The target was a phosphohistidine phosphatase from Actinophytocola.

Target sequence: MDRILVVVRHAKSDWQHDLVDEERPLAPRGRREAPLIGPWVAANVGDLDLVVCSTAVRTRETLALSGLAAATTRFDERVYAAAYQDLMSVLDEVPDDVARTAVIGHNPGLSDLVRVLTNEPVELKTAAVAVLTWRGGWPDVWSRRASLVSHATLRG

Starting nanobody, numbered sequentially along the chain: QVQLVESGGGLVQAGGSLRLSCAVSGRTFGISAIGWFRQAPGKEREFVATIIVKYDVPLYADSVKGRFTISRDTAKNMVFLQMNSLKIEDTALYYCAVQAKRSEEYSLRASGYDYWGQGTQVTVSS

The predicted pose of the binder on its target:
Amino acid sequence: MDRILVVVRHAKSDWQHDLVDEERPLAPRGRREAPLIGPWVAANVGDLDLVVCSTAVRTRETLALSGLAAATTRFDERVYAAAYQDLMSVLDEVPDDVARTAVIGHNPGLSDLVRVLTNEPVELKTAAVAVLTWRGGWPDVWSRRASLVSHATLRG
Amino acid sequence: QVQLVESGGGLVQAGGSLRLSCAVSGRTFGISAIGWFRQAPGKEREFVATIIVKYDVPLYADSVKGRFTISRDTAKNMVFLQMNSLKIEDTALYYCAVQAKRSEEYSLRASGYDYWGQGTQVTVSS
Repeated sequence: MDRILVVVRHAKSDWQHDLVDEERPLAPRGRREAPLIGPWVAANVGDLDLVVCSTAVRTRETLALSGLAAATTRFDERVYAAAYQDLMSVLDEVPDDVARTAVIGHNPGLSDLVRVLTNEPVELKTAAVAVLTWRGGWPDVWSRRASLVSHATLRG
Repeated sequence: QVQLVESGGGLVQAGGSLRLSCAVSGRTFGISAIGWFRQAPGKEREFVATIIVKYDVPLYADSVKGRFTISRDTAKNMVFLQMNSLKIEDTALYYCAVQAKRSEEYSLRASGYDYWGQGTQVTVSS
């Protein structure tokens, strides 16, 4: 059985002097562009079984505006500012009956994850989406043998 | 025990708007998500929208995205569904539902919701 991983970098975020990093919200451009993500995923991937979202405000706002929906949504603090190995550990835990998972997270970990899994020189900008596939289960993410099916940077 | 009472349903012409309300009472501690489902005759109950309480994140079914907005008034324990640009296919009995399990996983399936209202009818005519 093939697995599909949809990697979503949050939309453009805003800087505010007095906010801790986890609390930074989306910028106006990010709020305009986040809604483009869900329709793109629906057209290029279809229905999702699971969404795993970082607990940061900017990723939660990206999810809320994106229109991404799955049978189950999980918020996971390990995705916040994760290294790619942390992301692989999160993916390893995905239930065996889940075929299609999206992860909404941050760079550099998301770009590193795509590069490590696929050997493609992809750099994810804000509101970028990459679609990866491999044969086997979620623990086979450690085998680093995914293919990059498609990717886009959503701009409005 | 959580009790849910829906209101605001009715007859509306296509292209029109309605606002549904859900009053939430009883043991409201531990509520993790409050949402709306709908059921047309002869069809299964389907997800419409939910709001994740801890993170204040709304999630929508593809069929209603951009047209429906879920919101809540925490002080009054009320949840609302603003339905704009209504279509004939939006005709259904609309249910308010609550997920009461403490979890970082939130379902969009009816089976993930523990308490249900009796429903309010929305009928969209051409």

All structures and binding changes described here were predicted by computation, not observed in experiments.

The first design introduced Glu105→Asp/Tyr106→Val into the nanobody's CDR3, and predicted affinity fell sharply. Glu105 had rested against target Thr72 and Arg74, while Tyr106 had packed against target Phe75 and formed a backbone hydrogen bond with Thr73. Valine could keep that bond but might not replace the ring's packing. The variant had no reliably modelled complex, so its new contacts were unknown.

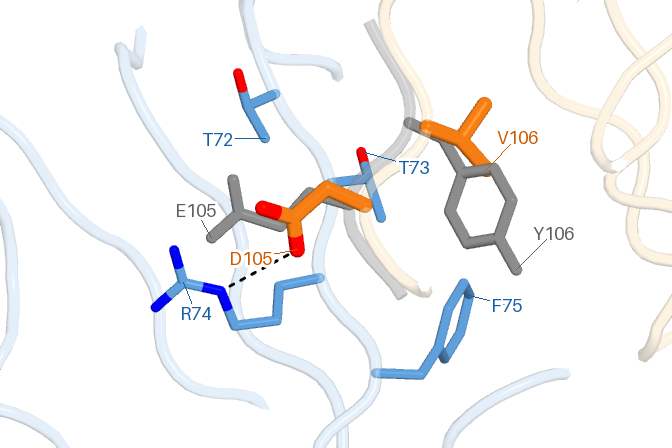
Glu105→Asp/Tyr106→Val, with old side chains in gray, new ones in orange, and target Thr72, Thr73, Arg74 and Phe75 in blue. In every panel, a dashed line is a polar contact in that particular model; the text follows the consensus of the predictions, so the two can differ.

With the starting sequence still the current lead, Tyr55→Asp/Leu108→Ile had a strongly negative predicted effect. Binder Tyr55, in CDR2, had lain against target Thr55, Arg60 and Phe75. Leu108, in CDR3, had covered target loop residues Ala69 and Ala70, its backbone bonded to that of Ala71. Both patches were altered and no dependable pose emerged, so neither mutation could be blamed alone.

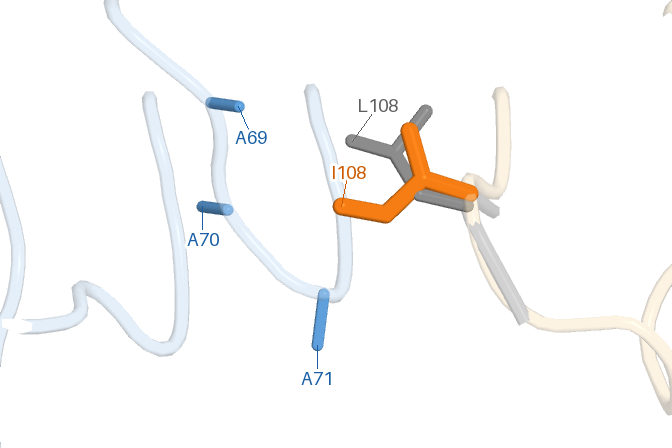
Leu108→Ile, overlaid on the earlier pose, beside target Ala69, Ala70 and Ala71.

Tyr55→Asp/Ser107→Tyr also lowered predicted affinity steeply, leaving the binding mode uncertain. Ser107 had only grazed target Ala71. Although aspartate might seem a good partner for target Arg60, it offers little of the broad surface that Tyr55 had presented to that residue and Phe75. Lost packing was a plausible cause, as was added bulk at 107.

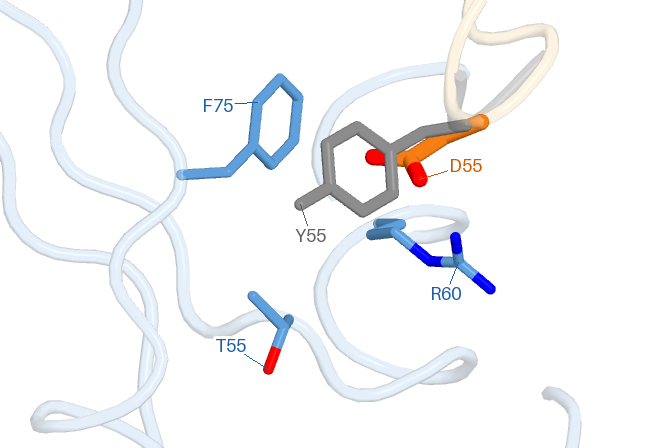
Tyr55→Asp, overlaid on the earlier pose, with target Thr55, Arg60 and Phe75.

For Tyr106→Val/Arg109→Ser, the predicted effect was large and negative. Arg109 had made only marginal contact with target Ala71, whereas Tyr106 had met target Phe75 directly. Neither design containing Val106 could be placed convincingly, which suggested a need for the aromatic ring, although that mutation was never tested alone.

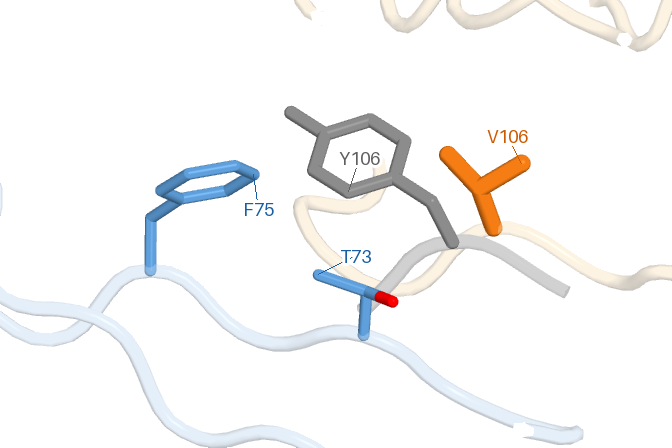
Tyr106→Val next to target Thr73 and Phe75.

Next came Ser107→Pro/Leu108→Ile, with a steep fall in predicted affinity and no trustworthy pose. These neighbours sat where binder residue 108 made its backbone hydrogen bond to target Ala71. Proline restricts the main chain and isoleucine branches close to it, so either might have disturbed that pairing.

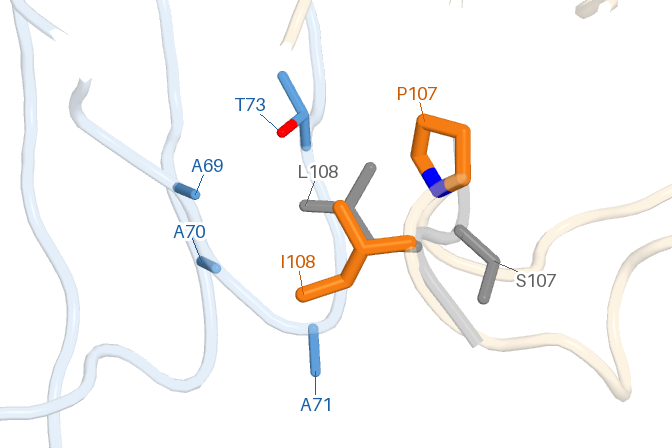
Ser107→Pro/Leu108→Ile, superimposed on the earlier pose, with target Ala69, Ala70, Ala71 and Thr73.

Predicted affinity dropped far below the current lead's with Glu105→Lys/Leu108→Ile. The new contacts could not be established, but lysine would have put a positive charge beside target Arg74, making repulsion a reasonable inference. Ile108 had now appeared in three poorly ranked designs, always with another mutation that could account for the loss.

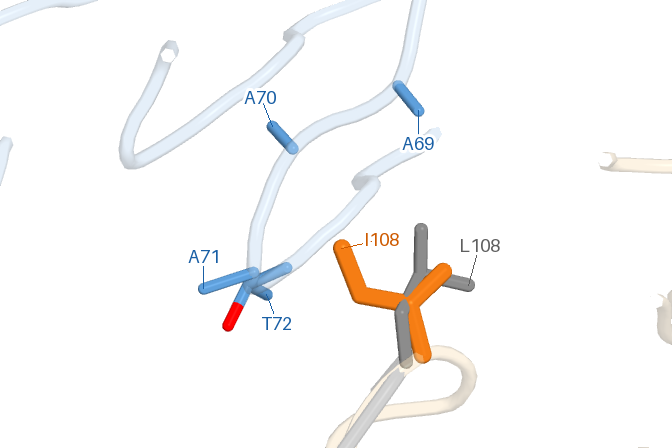
Leu108→Ile, placed on the earlier pose, near target Ala69, Ala70, Ala71 and Thr72.

The design carrying Pro58→Ala/Leu108→Phe lost much of its predicted affinity. Pro58, in CDR2, had leaned on Ala64 in a target helix. Alanine may have loosened the binder there, or the rigid phenyl ring may have fitted target Ala69 and Ala70 less well than leucine. The modelled complex was too uncertain to distinguish these possibilities.

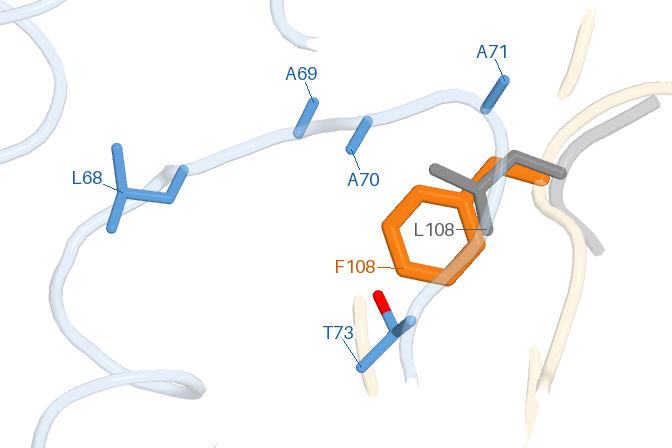
Leu108→Phe with target Leu68, Ala69, Ala70, Ala71 and Thr73.

Tyr55→Arg/Leu59→Ile gave a strongly negative predicted effect, again without a settled pose. Binder Leu59 had only brushed target Leu63, Leu68 and Thr73. Arginine at binder position 55 removed the ring that had met target Phe75 and would have brought a like charge toward Arg60, and both changes were plausibly costly.

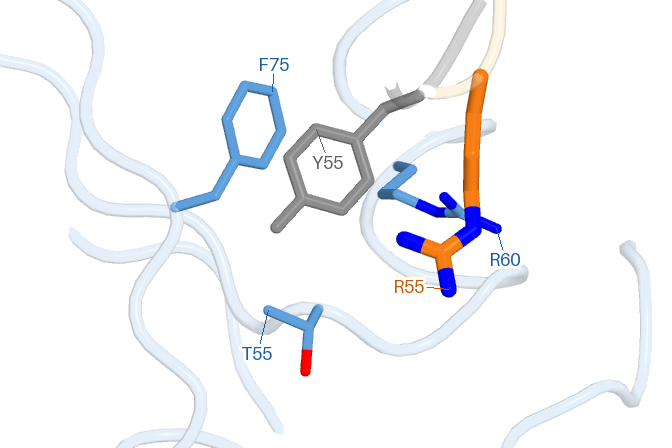
Tyr55→Arg, superimposed on the earlier pose, beside target Thr55, Arg60 and Phe75.

With Val57→Thr/Leu108→Asp, predicted affinity fell heavily. Binder Val57 had touched target Ala64 and Phe75, and Leu108 had touched target Ala69 and Ala70. Both mutations put polar groups where nonpolar surfaces had met, perhaps requiring them to shed water without compensation. No reliable structure was available to check this.

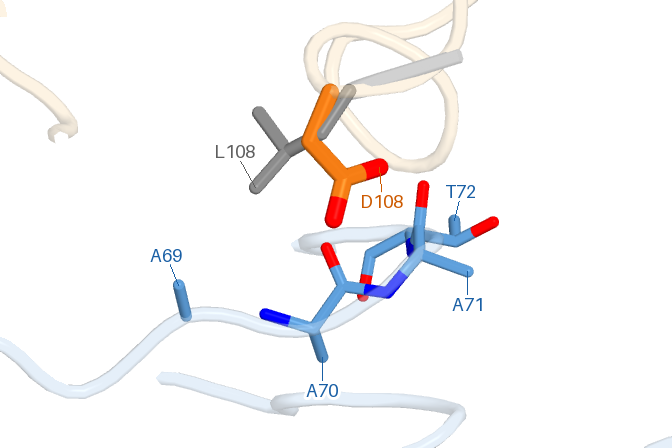
Leu108→Asp, placed on the earlier pose, with target Ala69, Ala70, Ala71 and Thr72.

The next design combined Glu105→Asp/Arg109→Leu, and predicted affinity rose. Asp105 kept the packing against target Thr72 and Arg74 and added a salt bridge to Arg74, suggesting that the shorter side chain positioned its charge better. Leu109, like the arginine before it, only skimmed target Ala71, though its contribution could not be separated. The result also pointed to Val106 as the likelier problem in the first design. Both mutations were carried forward in the current lead.

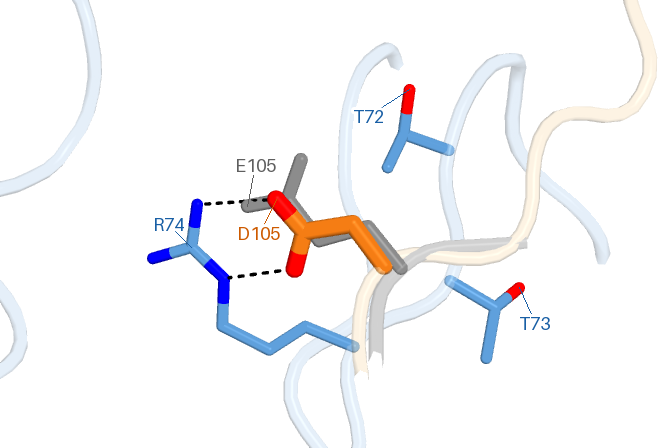
Glu105→Asp beside target Thr72, Thr73 and Arg74.

On this background, Phe29→Ser/Leu108→Arg left predicted affinity essentially unchanged. Position 29, in CDR1, had no lasting target contact with either side chain. Arg108 preserved leucine's packing against target Ala69, Ala70 and Ala71, presumably through its long aliphatic stem, and kept the backbone bond to Ala71. Elsewhere, binder Val57 lost contact with target Phe75, and binder Leu59 with target Leu63. The design was not adopted.

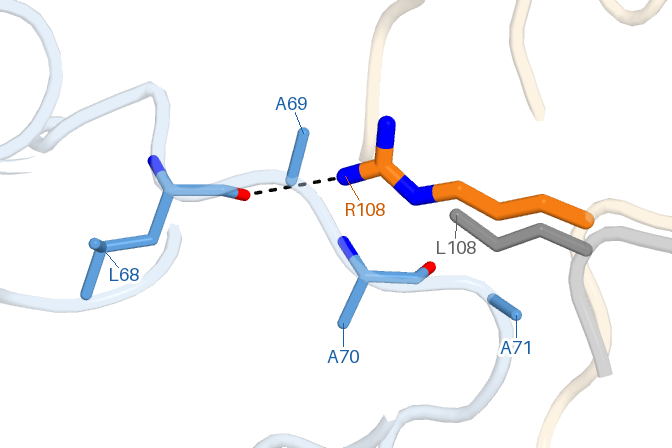
Leu108→Arg alongside target Leu68, Ala69, Ala70 and Ala71.

Phe29→Ser/Ser32→Gly produced a large rise in predicted affinity. Neither CDR1 position engaged the target steadily before or after, but binder Val57 gained packing against target Arg60. Glycine permits backbone shapes that serine disfavors and may have let the neighbouring loops settle differently. The contacts did not explain the size of the gain, however, and Gly32 was never tested alone. This design became the current lead.

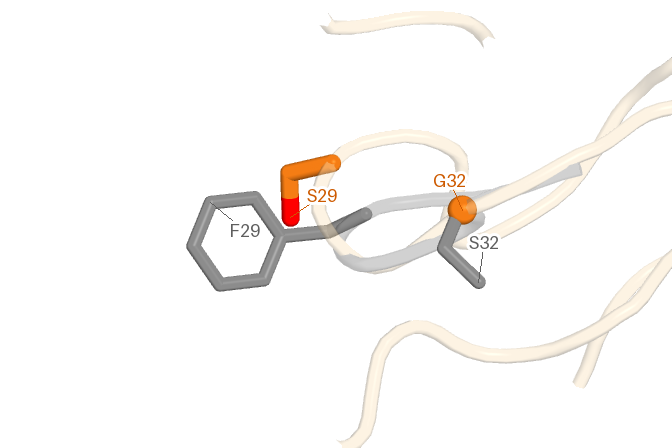
Phe29→Ser/Ser32→Gly, with no target residue near enough to be drawn.

Adding Ala100→Glu/Leu108→Arg had a positive predicted effect. In the current lead, Leu108 had packed against target Ala70. Arg108 instead hydrogen-bonded to the backbone of target Leu68 and Ala70, while retaining the main-chain bond to Ala71. Arginine carries several donors, which suit the exposed carbonyls of a loop. CDR3 position 100 made no persistent target contact in either form, yet the earlier Arg108 design had been neutral, so Glu100 or the altered CDR1 may have mattered too. Both mutations joined the current lead.

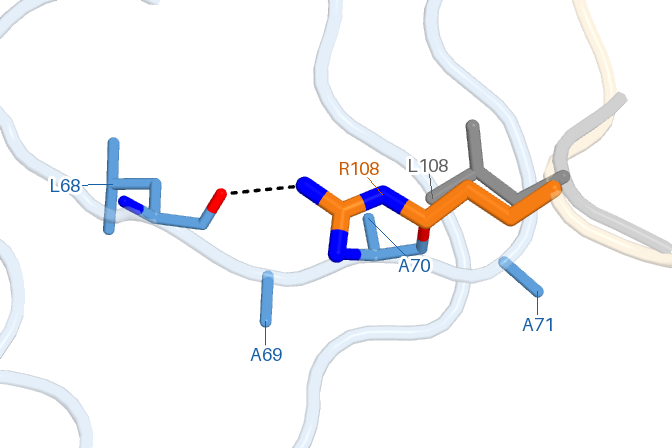
Leu108→Arg with target residues Leu68, Ala69, Ala70 and Ala71.

Asp105→Tyr/Leu109→Val sent predicted affinity sharply down. Tyr105 still packed against target Thr72 and Arg74 and also reached Leu50, but a hydrogen bond replaced the salt bridge to Arg74. Val109 lost the faint contact with target Ala71, and the binder's framework Lys65 moved its hydrogen bond from the backbone of target Gly67 to that of Leu65. The extra packing apparently could not offset these changes.

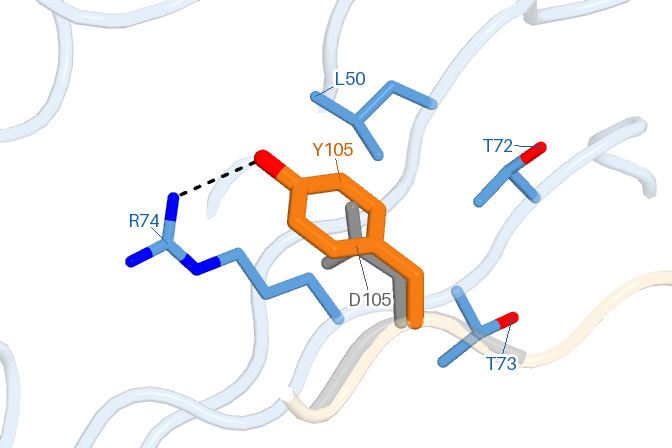
Asp105→Tyr among target Leu50, Thr72, Thr73 and Arg74.

The predicted effect of Asp105→Phe/Ser107→Asn was strongly negative. Ser107 had scarcely reached target Ala71, while Asp105 had paired with target Arg74. Phenylalanine can form neither a salt bridge nor a conventional side-chain hydrogen bond, which made it the likelier cause, although the variant could not be positioned with confidence.

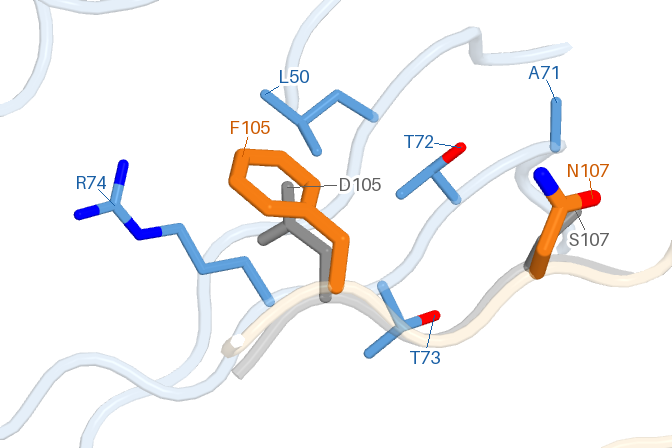
Asp105→Phe/Ser107→Asn with target Leu50, Ala71, Thr72, Thr73 and Arg74.

After Leu59→Met/Asp105→Gln, predicted affinity fell by a wide margin. Binder Leu59 had by now packed against both target Leu63 and Thr73, and methionine kept only Thr73. Gln105 retained packing against target Thr72 and Arg74 but lost the salt bridge. All three neutral replacements for Asp105 had thus accompanied large losses, consistent with a need for its charge, though each came with a second mutation.

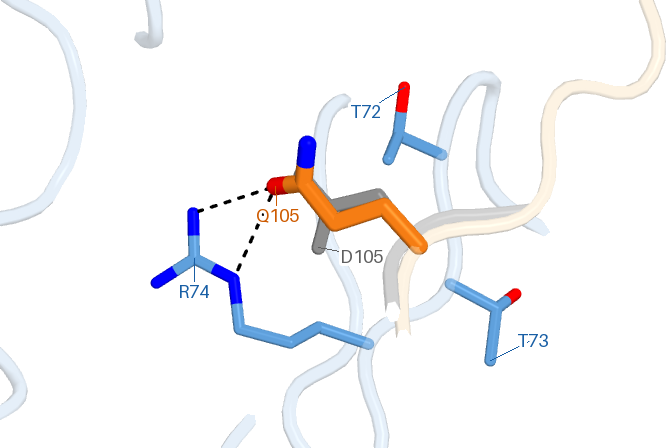
Asp105→Gln next to target Thr72, Thr73 and Arg74.

Tyr55→Pro/Val57→Thr greatly reduced predicted affinity and yielded no credible pose. In the current lead, binder Tyr55 had packed against target Thr55, Arg60 and Phe75, with a hydrogen bond from its backbone to Arg60. Val57 had contacted target Arg60, Ala64 and Phe75. Proline removed the aromatic ring and constrained the backbone, while threonine added polarity, so together they probably disrupted this cluster.

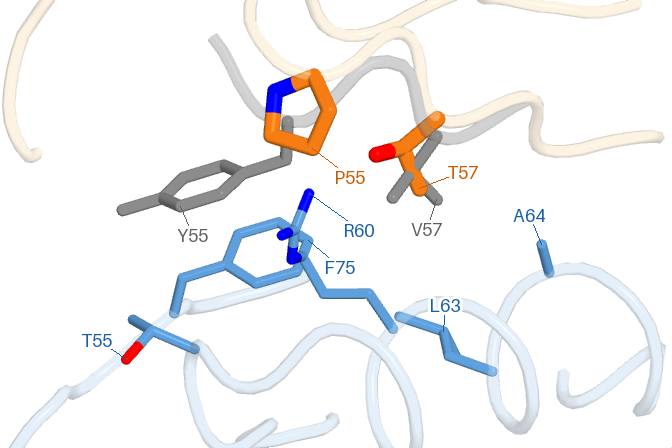
Tyr55→Pro/Val57→Thr, overlaid on the earlier pose, with target Thr55, Arg60, Leu63, Ala64 and Phe75.

The best design overall carried Phe29→Ser/Ser32→Gly/Ala100→Glu/Glu105→Asp/Leu108→Arg/Arg109→Leu. Its predicted affinity was far above that of the starting nanobody, and its interface was modelled with confidence.

Final sequence: QVQLVESGGGLVQAGGSLRLSCAVSGRTSGIGAIGWFRQAPGKEREFVATIIVKYDVPLYADSVKGRFTISRDTAKNMVFLQMNSLKIEDTALYYCAVQEKRSEDYSRLASGYDYWGQGTQVTVSS

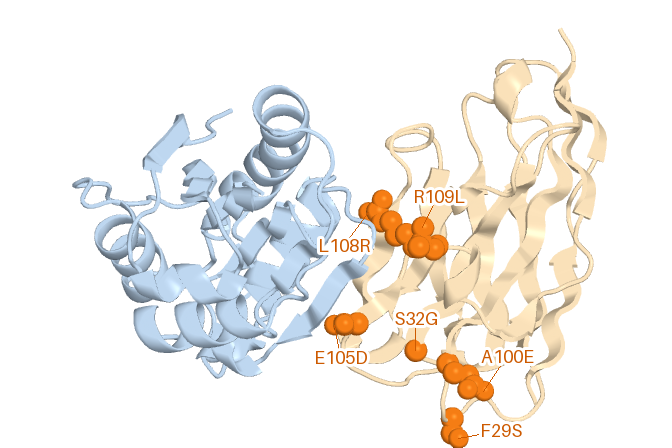
The whole final complex, with the target in pale blue, the binder in pale orange, and side chains that differ from the start as orange spheres.

The predictions favored a binder that surrounded target Phe75 with aromatic and aliphatic side chains, here Ile52, Tyr55, Val57 and Tyr106, while Pro58 and Leu59 met target Ala64 and Leu63. They also favored a CDR3 whose backbone at 104, 106 and 108 paired with target Phe75, Thr73 and Ala71. The preferred side chains were a short acid at 105, facing target Arg74, and leucine or arginine at 108, with arginine able to bond to the target loop's backbone. Ser29 and Gly32 in the binder were favored as a pair despite making no steady contact.

The changes to avoid, all judged from paired mutations, were removing either tyrosine ring, neutralizing or reversing the charge at 105, making 57 polar, and placing isoleucine, phenylalanine or aspartate at 108. Every design that replaced Ser107, Pro58 or Leu59 was also predicted to bind much more weakly.